How does a small protein grip a site that mixes oily side chains with charged ones? The site here, on a bacterial Roadblock/LAMTOR2 domain-containing protein, offers aromatic and aliphatic groups interspersed with acids and exposed backbone. A binder has to cover the nonpolar surface without leaving buried polar groups unpaired. All structures and outcomes here come from computation, and no affinity has been measured.

The target sequence is MMHRDPVPFLGPQEQQRLEQLITWYMDEAGLRAALLVDRTGRLLGSVGETDFDGTAFATLVAADFAAGDQLAVLLGEEDVSALCHHGEHRSMYLSDVGGRAILVALFDGRTTLGMVRLKARTVVPELAGLFAELARDGARTPGPLDPGWVSEAESEIDRLFAD

The starting binder, with 86 residues, is PTAAERQAIANREGLDQVERRARAKGWEVAYRNKNQIWLRLPSGLDFQIEPQPATADRLFFTVYARRRDLPPGGQVEFPASMKKEN

Predicted starting complex, target first:
């Protein structure tokens, strides 16, 4: 089974840039909302308004893409690059981002699938590039040589959440 | 309210409570949106905190902890929870 590289840890500046990129996508493609989800189902970012729980939605998106990847493997391919769900009132387009994340475009009749796909071709490489740069800079760091900070973190978390 | 609306309210309440506690400790809030808060501790630790589904009494979170001086990707995950304020 092919393993996928995780989304690297995003600092505050990278989170802001991620939000700027998916906002650009939403505005340029005429989307109702845009979301970015990692392959484990973690919601990385969301812009626009939705009437659903983003966390539950992100889990389903990741499962959907994982199923598509398995179908691709059965057909002798490596993975799936995009999925589209057409609904009567709303549609969604899901794009692979560098094998690390899934970009979700939620849209309706104010735009077209063609426009949604066209603008995805611009923003997906930008997001993929962001992840690739972070992954290269933070290349597989061995676990902490000194576990003292992990114990300190645990203590600080316990105090922060103390009842 | 719907289940989704209740969870969104709980997420906001949870992030508000975390932010108040962090600021009371003198920690920096480096970033926040509706799904997460990023805290920077004076000791050089960073916490990225994401809400999880709440219960009637308790708010739940996942905390991703790391040292600020390490390259990206060197974090440890902790579960956390606290009582709702009210």
């Amino acid at each position: 089974m092919m393993h996928r590289d995780p989304v690297p840890f995003l600092g505050p500046q990278e989170q802001q840039r991620l939000e700027q990129l998916i906002t650009w996508y939403m505005d340029e493609a005429g989307l109702r909302a845009a979301l970015l989800v990692d392959r484990t189902g973690r919601l990385l970012g969301s812009v626009g308004e939705t009437d659903f729980d983003g966390t539950a939605f992100a889990t389903l998106v990741a499962a959907d893409f994982a199923a598509g990847d398995q179908l691709a493997v059965l057909l002798g391919e490596e993975d799936v690059s995009a999925l589209c769900h057409h609904g009567e009132h709303r549609s969604m387009y899901l794009s692979d981002v560098g094998g690390r994340a899934i970009l979700v475009a939620l849209f309706d009749g104010r735009t077209t699938l063609g426009m949604v796909r066209l603008k995805a071709r611009t923003v997906v490489p930008e997001l993929a590039g962001l992840f690739a740069e972070l992954a290269r800079d933070g290349a597989r760091t061995p676990g902490p040589l000194d576990p003292g900070w992990v114990s300190e973190a645990e203590s600080e978390i316990d105090r922060l959440f103390a009842d | 309210p719907t289940a989704a609306e209740r969870q969104a309210i709980a997420n906001r309440e949870g992030l508000d409570q975390v932010e108040r506690r962090a600021r009371a400790k003198g920690w920096e809030v480096a970033y926040r949106n509706k799904n997460q808060i990023w805290l920077r501790l004076p000791s050089g630790l960073d916490f990225q905190i994401e809400p999880q589904p709440a219960t009637a009494d308790r708010l739940f979170f996942t905390v991703y902890a790391r040292r600020r001086d390490l390259p990206p990707g060197g974090q440890v995950e902790f579960p956390a929870s606290m009582k709702k304020e009210n």

Each mutant is compared with the parent, the best design up to that point. Mutations are always in the binder.

What follows from A to S at position 22, N to D at position 35 and F to L at position 47? A22 grazes target L160, N35 rests against target L43, and F47, on the third strand, covers target A153, E156 and I157. The combination is predicted to be tolerated, and the parent stays. S22 still grazes L160, D35 makes only faint contact, and L47 keeps just I157. Binder S43 loses its hydrogen bond to target E152, while binder R67 gains a salt bridge to target D146, so losses and gains may cancel.

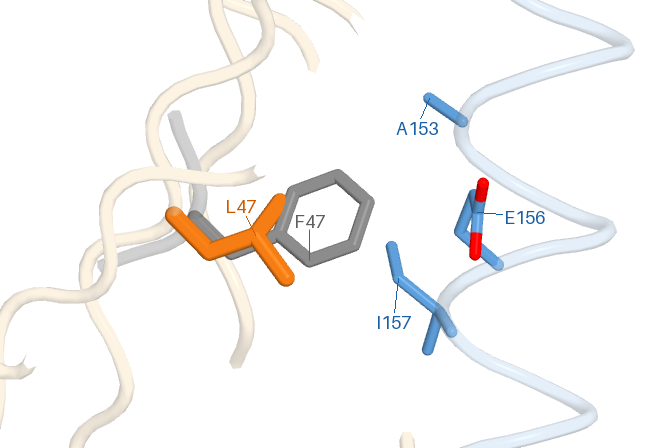
F to L at position 47 beside target A153, E156 and I157, with the old side chain gray, the new one orange and the target blue. These views use one predicted model apiece and draw its polar contacts as dashes; the text counts only contacts that most of the models share.

What about G to D at position 74? This loop glycine only brushes target W149. The prediction is essentially unchanged, so the parent is retained. The aspartate is just as peripheral, and its charge probably stays in water.

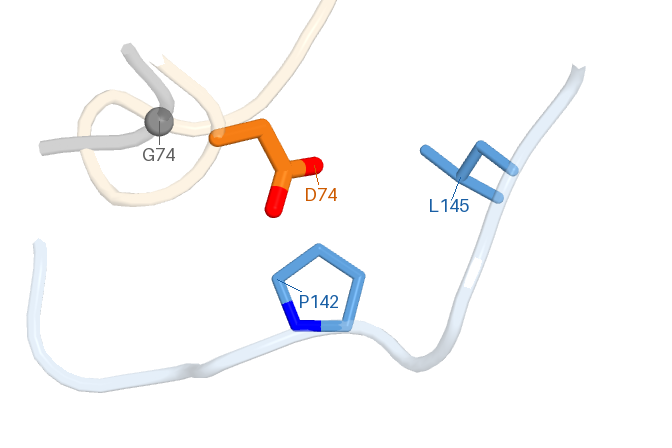
G to D at position 74, with target P142 and L145.

How does K to R at position 83 fare? K83, on the fifth strand, lies against target D163 and hydrogen-bonds to it through the backbone. The mutant comes out level in the prediction and is not kept. Arginine loses the packing but preserves the backbone bond, which needs no particular side chain.

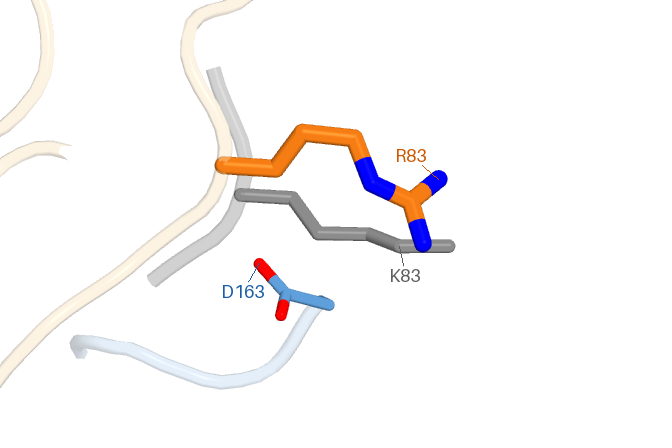
K to R at position 83, with target D163.

What does W to Y at position 38 do? The tryptophan, on the second strand, spreads across target F9, L10, G11 and P12. The predicted effect is positive, and this mutant becomes the parent. Tyrosine keeps F9, G11 and P12 but lets go of L10. A smaller side chain may sit more comfortably against this stretch of target backbone, though the contacts alone do not explain the gain.

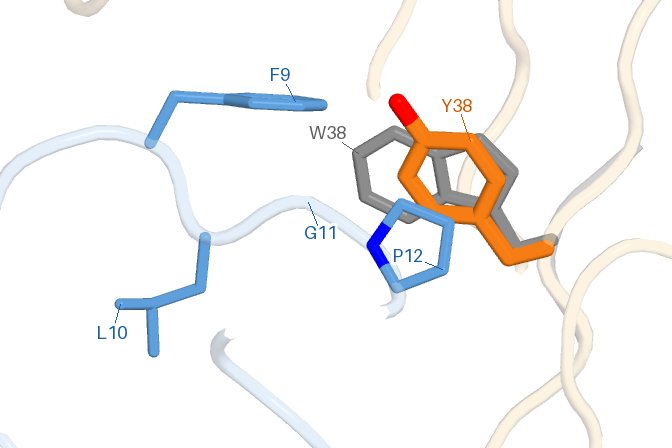
W to Y at position 38, with target F9, L10, G11 and P12.

What comes of Y to Q at position 38, G to D at position 74 and Q to F at position 75? Y38 covers target F9, G11 and P12, G74 skims target W149, and Q75, in the same loop, leans on target F9. This mutant is predicted to bind better, and all three mutations carry forward. Q38 hydrogen-bonds to the backbone of target L10, F75 lies against target P8 and F9, and D74 stays marginal. Binder Y64 also reaches F9, although binder Q48 loses its hydrogen bond to target R42. Pairing an exposed backbone group and surrounding F9 with rings are both plausible benefits. Neither is isolated, and D74 made no difference when tried alone.

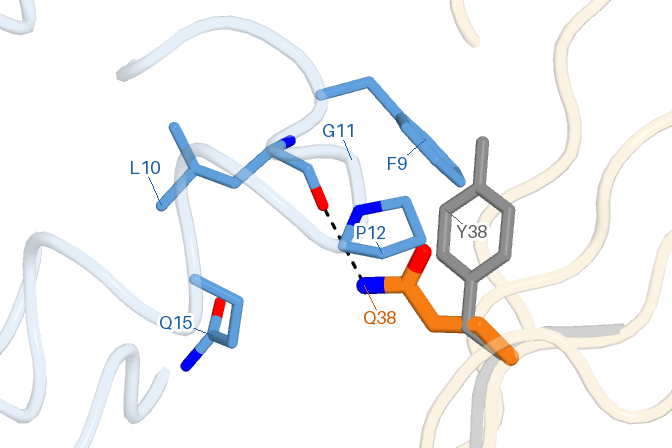
Y to Q at position 38, with target F9, L10, G11, P12 and Q15.

How does the interface respond to L to R at position 70? This loop leucine rests on target W149. The predicted effect is neutral, and the parent stands. Arginine touches the same ring, presumably because its long side chain can stand in for leucine's hydrocarbon.

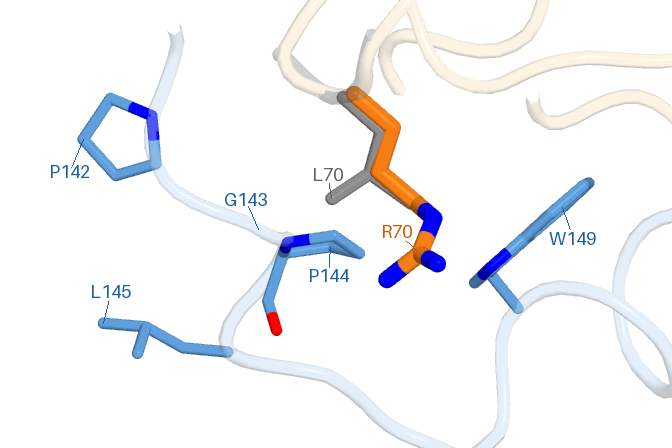
L to R at position 70, with target P142, G143, P144, L145 and W149.

What happens with Y to D at position 31, L to Y at position 45 and Q to N at position 52? Y31, on the first strand, touches target P12 and Q15 and hydrogen-bonds to target E19. L45 nestles among target W149, E152 and A153, while Q52 scarcely meets target T55. The mutant comes out far behind in the prediction and is dropped. D31 retains only P12, Y45 gives up A153 but hydrogen-bonds to E152, and N52 has no lasting contact. Binder N33 and S43 lose their bonds to E19 and E152, respectively. Replacing a hydrogen-bond donor with an acid near E19 is a likely cost, but the larger residue at 45 could share the blame.

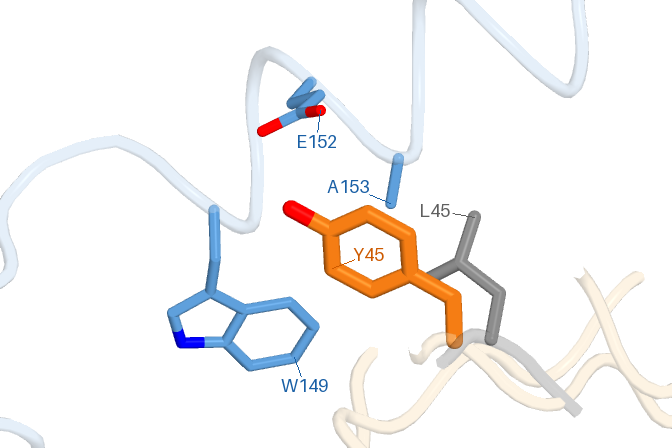
L to Y at position 45, with target W149, E152 and A153.

What is the effect of G to T at position 73? The loop glycine makes only glancing contact with target P8. The mutation is predicted to be advantageous and joins the parent. Threonine settles against P8, taking over a contact from binder P72. Binder Q36 regains a hydrogen bond to target Q15, and binder Q48 regains its bond to target R42. The branched side chain probably adds nonpolar contact and may also steady the loop.

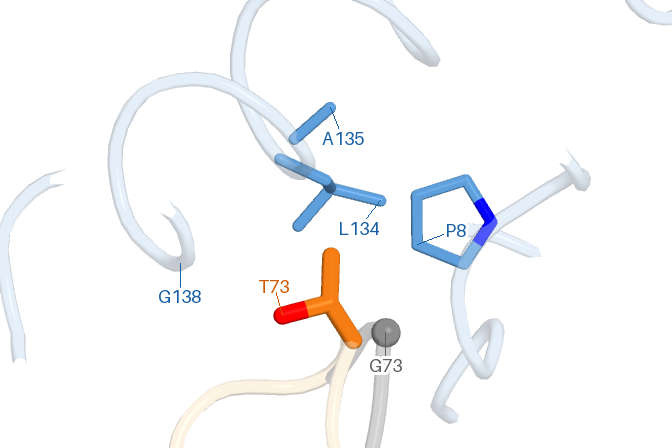
G to T at position 73, with target P8, L134, A135 and G138.

Where do A to F at position 30, V to L at position 76 and S to A at position 81 lead? A30 lightly touches target P12, V76 sits against target W149 and V150, and S81 grazes target F161. The predicted effect is strongly negative, so the parent remains. F30 now presses on P12, while L76 and A81 keep their predecessors' partners. Binder K25 ends up close to target R159, bringing like charges together, and binder F47 loses target A153. Added bulk may shift the binder, but no single mutation can be blamed.

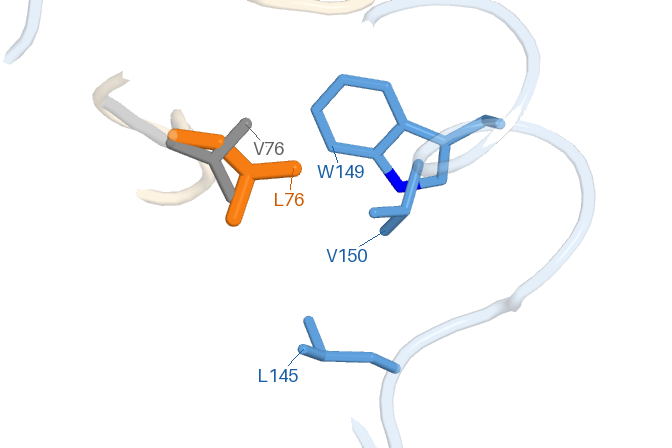
V to L at position 76, with target L145, W149 and V150.

How do Q to R at position 7, R to V at position 21 and Y to P at position 31 play out? On the binder's first helix, Q7 meets target D53, and R21 lies on target L160 while hydrogen-bonding to the backbone of L160 and A162. Y31 touches target P12, Q15 and Q16 and bonds to E19. This mutant is predicted to bind far worse and is set aside. R7 gains a salt bridge to D53, but V21 cannot make the hydrogen bonds, and P31 loses steady contact altogether. Proline also lacks the backbone NH that strands use for pairing. Together these losses probably outweigh the new bridge.

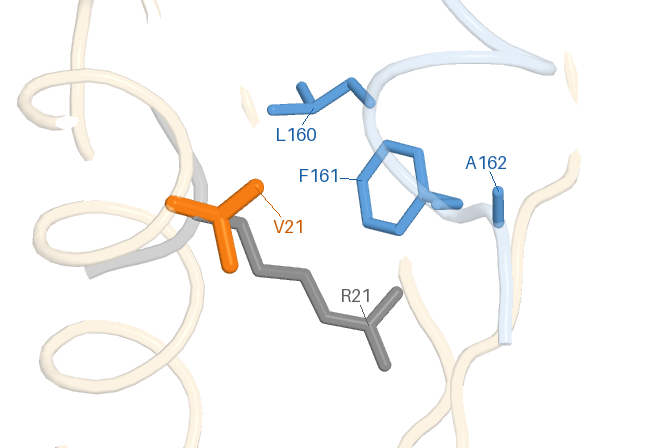
R to V at position 21, with target L160, F161 and A162.

What does F to I at position 78 bring? F78, on the fifth strand, rests against target E154 and I157. The prediction puts the mutant about even with the parent, which is kept. Isoleucine holds both contacts and adds target A153, suggesting that nonpolar cover is enough here without a ring.

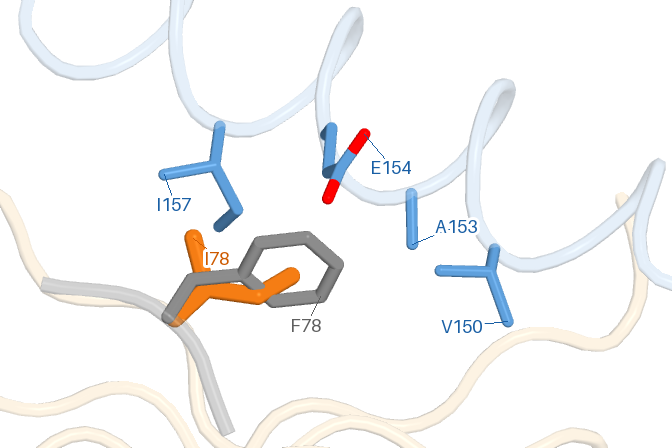
F to I at position 78, with target V150, A153, E154 and I157.

And R to Y at position 66? R66, on the fourth strand, lies along target F9. The mutation is predicted to be severely damaging and is rejected. Tyrosine still touches F9, but binder Y64 no longer does, and binder Q48 loses its bond to target R42. Arginine may suit the aromatic face through its charge and flexibility, whereas a rigid ring may crowd its neighbors. The contact changes seem modest for so large a drop.

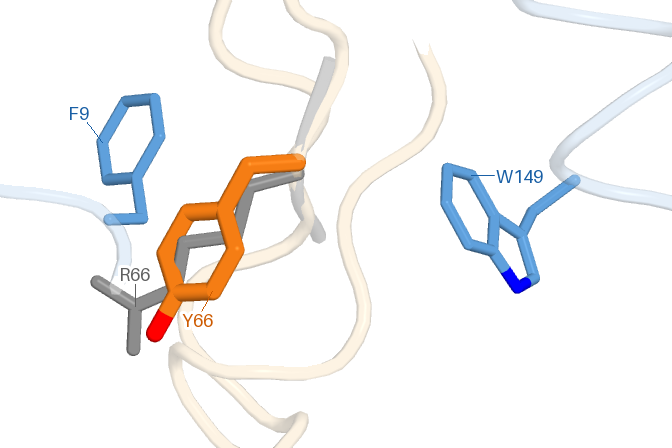
R to Y at position 66, with target F9 and W149.

What results from K to H at position 83? The lysine has its backbone bond and packing with target D163. The exchange is predicted to be tolerated, leaving the parent in place. Histidine keeps both contacts. Taken with the arginine result, this suggests that the backbone matters more than the side chain here.

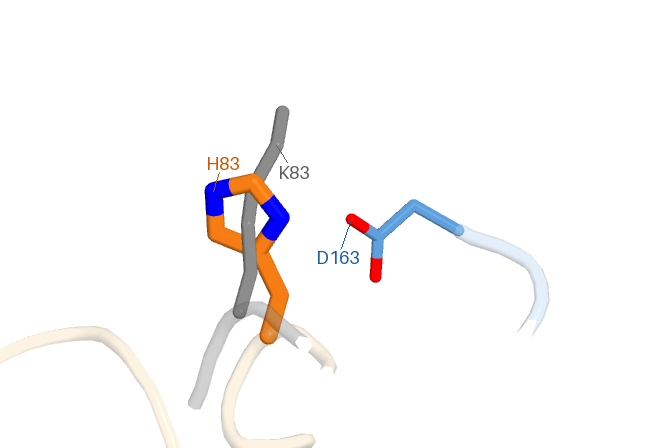
K to H at position 83, with target D163.

How does L to R at position 70 behave in the current parent? The leucine now touches target G143 and P144 as well as W149. The predicted effect is again neutral, and leucine stays. Arginine keeps only W149, so the other contacts appear to add little.

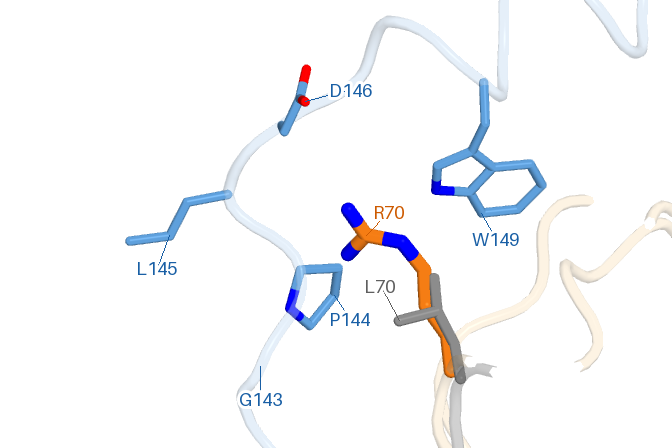
L to R at position 70, with target G143, P144, L145, D146 and W149.

What about L to M at position 39? L39, on the second strand, is only just in reach of target L160. The mutant ties with the parent in the prediction and is not adopted. Methionine makes no steady target contact, but there was probably little to lose.

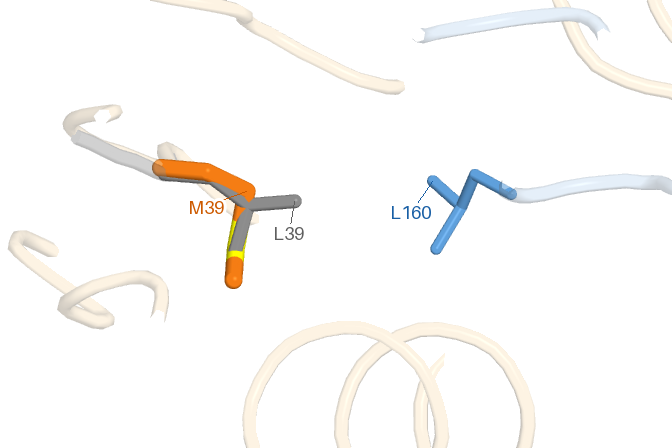
L to M at position 39, with target L160.

What follows from L to G at position 39, L to V at position 41 and P to L at position 72? L39 brushes target L160, and L41 lies against target E156. P72 touches target L134 and forms a backbone-to-backbone hydrogen bond with target F9. The mutant comes out behind in the prediction, and the parent holds. G39 loses its contact, while V41 and L72 keep theirs. Since methionine lost that same contact harmlessly, the cost may lie within the binder, with glycine weakening the strand or the loop loosening without proline.

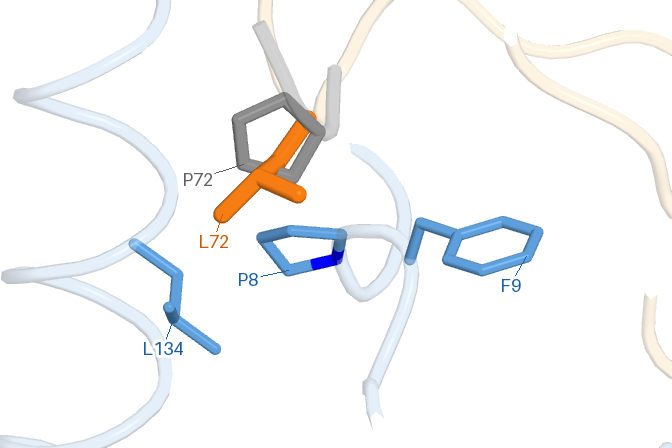
P to L at position 72, with target P8, F9 and L134.

The best design overall carries W to Q at position 38, G to T at position 73, G to D at position 74 and Q to F at position 75. It is predicted to bind far better than the starting design, with a confidently modelled interface.

Its sequence is PTAAERQAIANREGLDQVERRARAKGWEVAYRNKNQIQLRLPSGLDFQIEPQPATADRLFFTVYARRRDLPPTDFVEFPASMKKEN

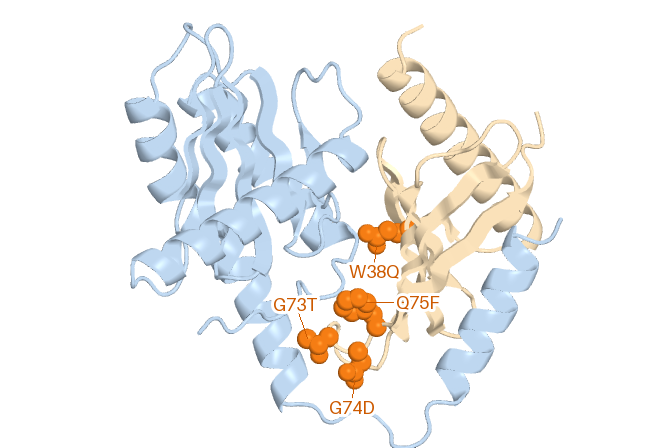
The final complex, with the target pale blue, the binder pale orange and the side chains that differ from the start as orange spheres.

So what does this target want from a binder? The predictions favor a broad nonpolar face against the target helix from W149 to F161. Binder L45 and V76 cover W149, F47 and F78 cover I157, and V18, I49, F61, V63 and M82 gather around F161, although most of these were never varied alone. Position 78 accepts isoleucine, and positions 70 and 83 accept the other side chains tried.

The predicted gains cluster around target P8 to P12. There the favored arrangement is a side chain smaller than tryptophan at binder position 38, with glutamine able to bond to the target backbone, plus threonine at 73, phenylalanine at 75 and arginine retained at 66.

The predictions also favor keeping the binder's hydrogen-bond donors Y31, facing target E19, and R21, facing the backbone of target L160 and A162, though both were replaced only in combinations. Tyrosine at 66 is the clearest thing to avoid. Acid or proline at 31, added bulk at 30, 45 or 76, and glycine at 39 are suspect, since each appears only in mutants that fall behind in the prediction.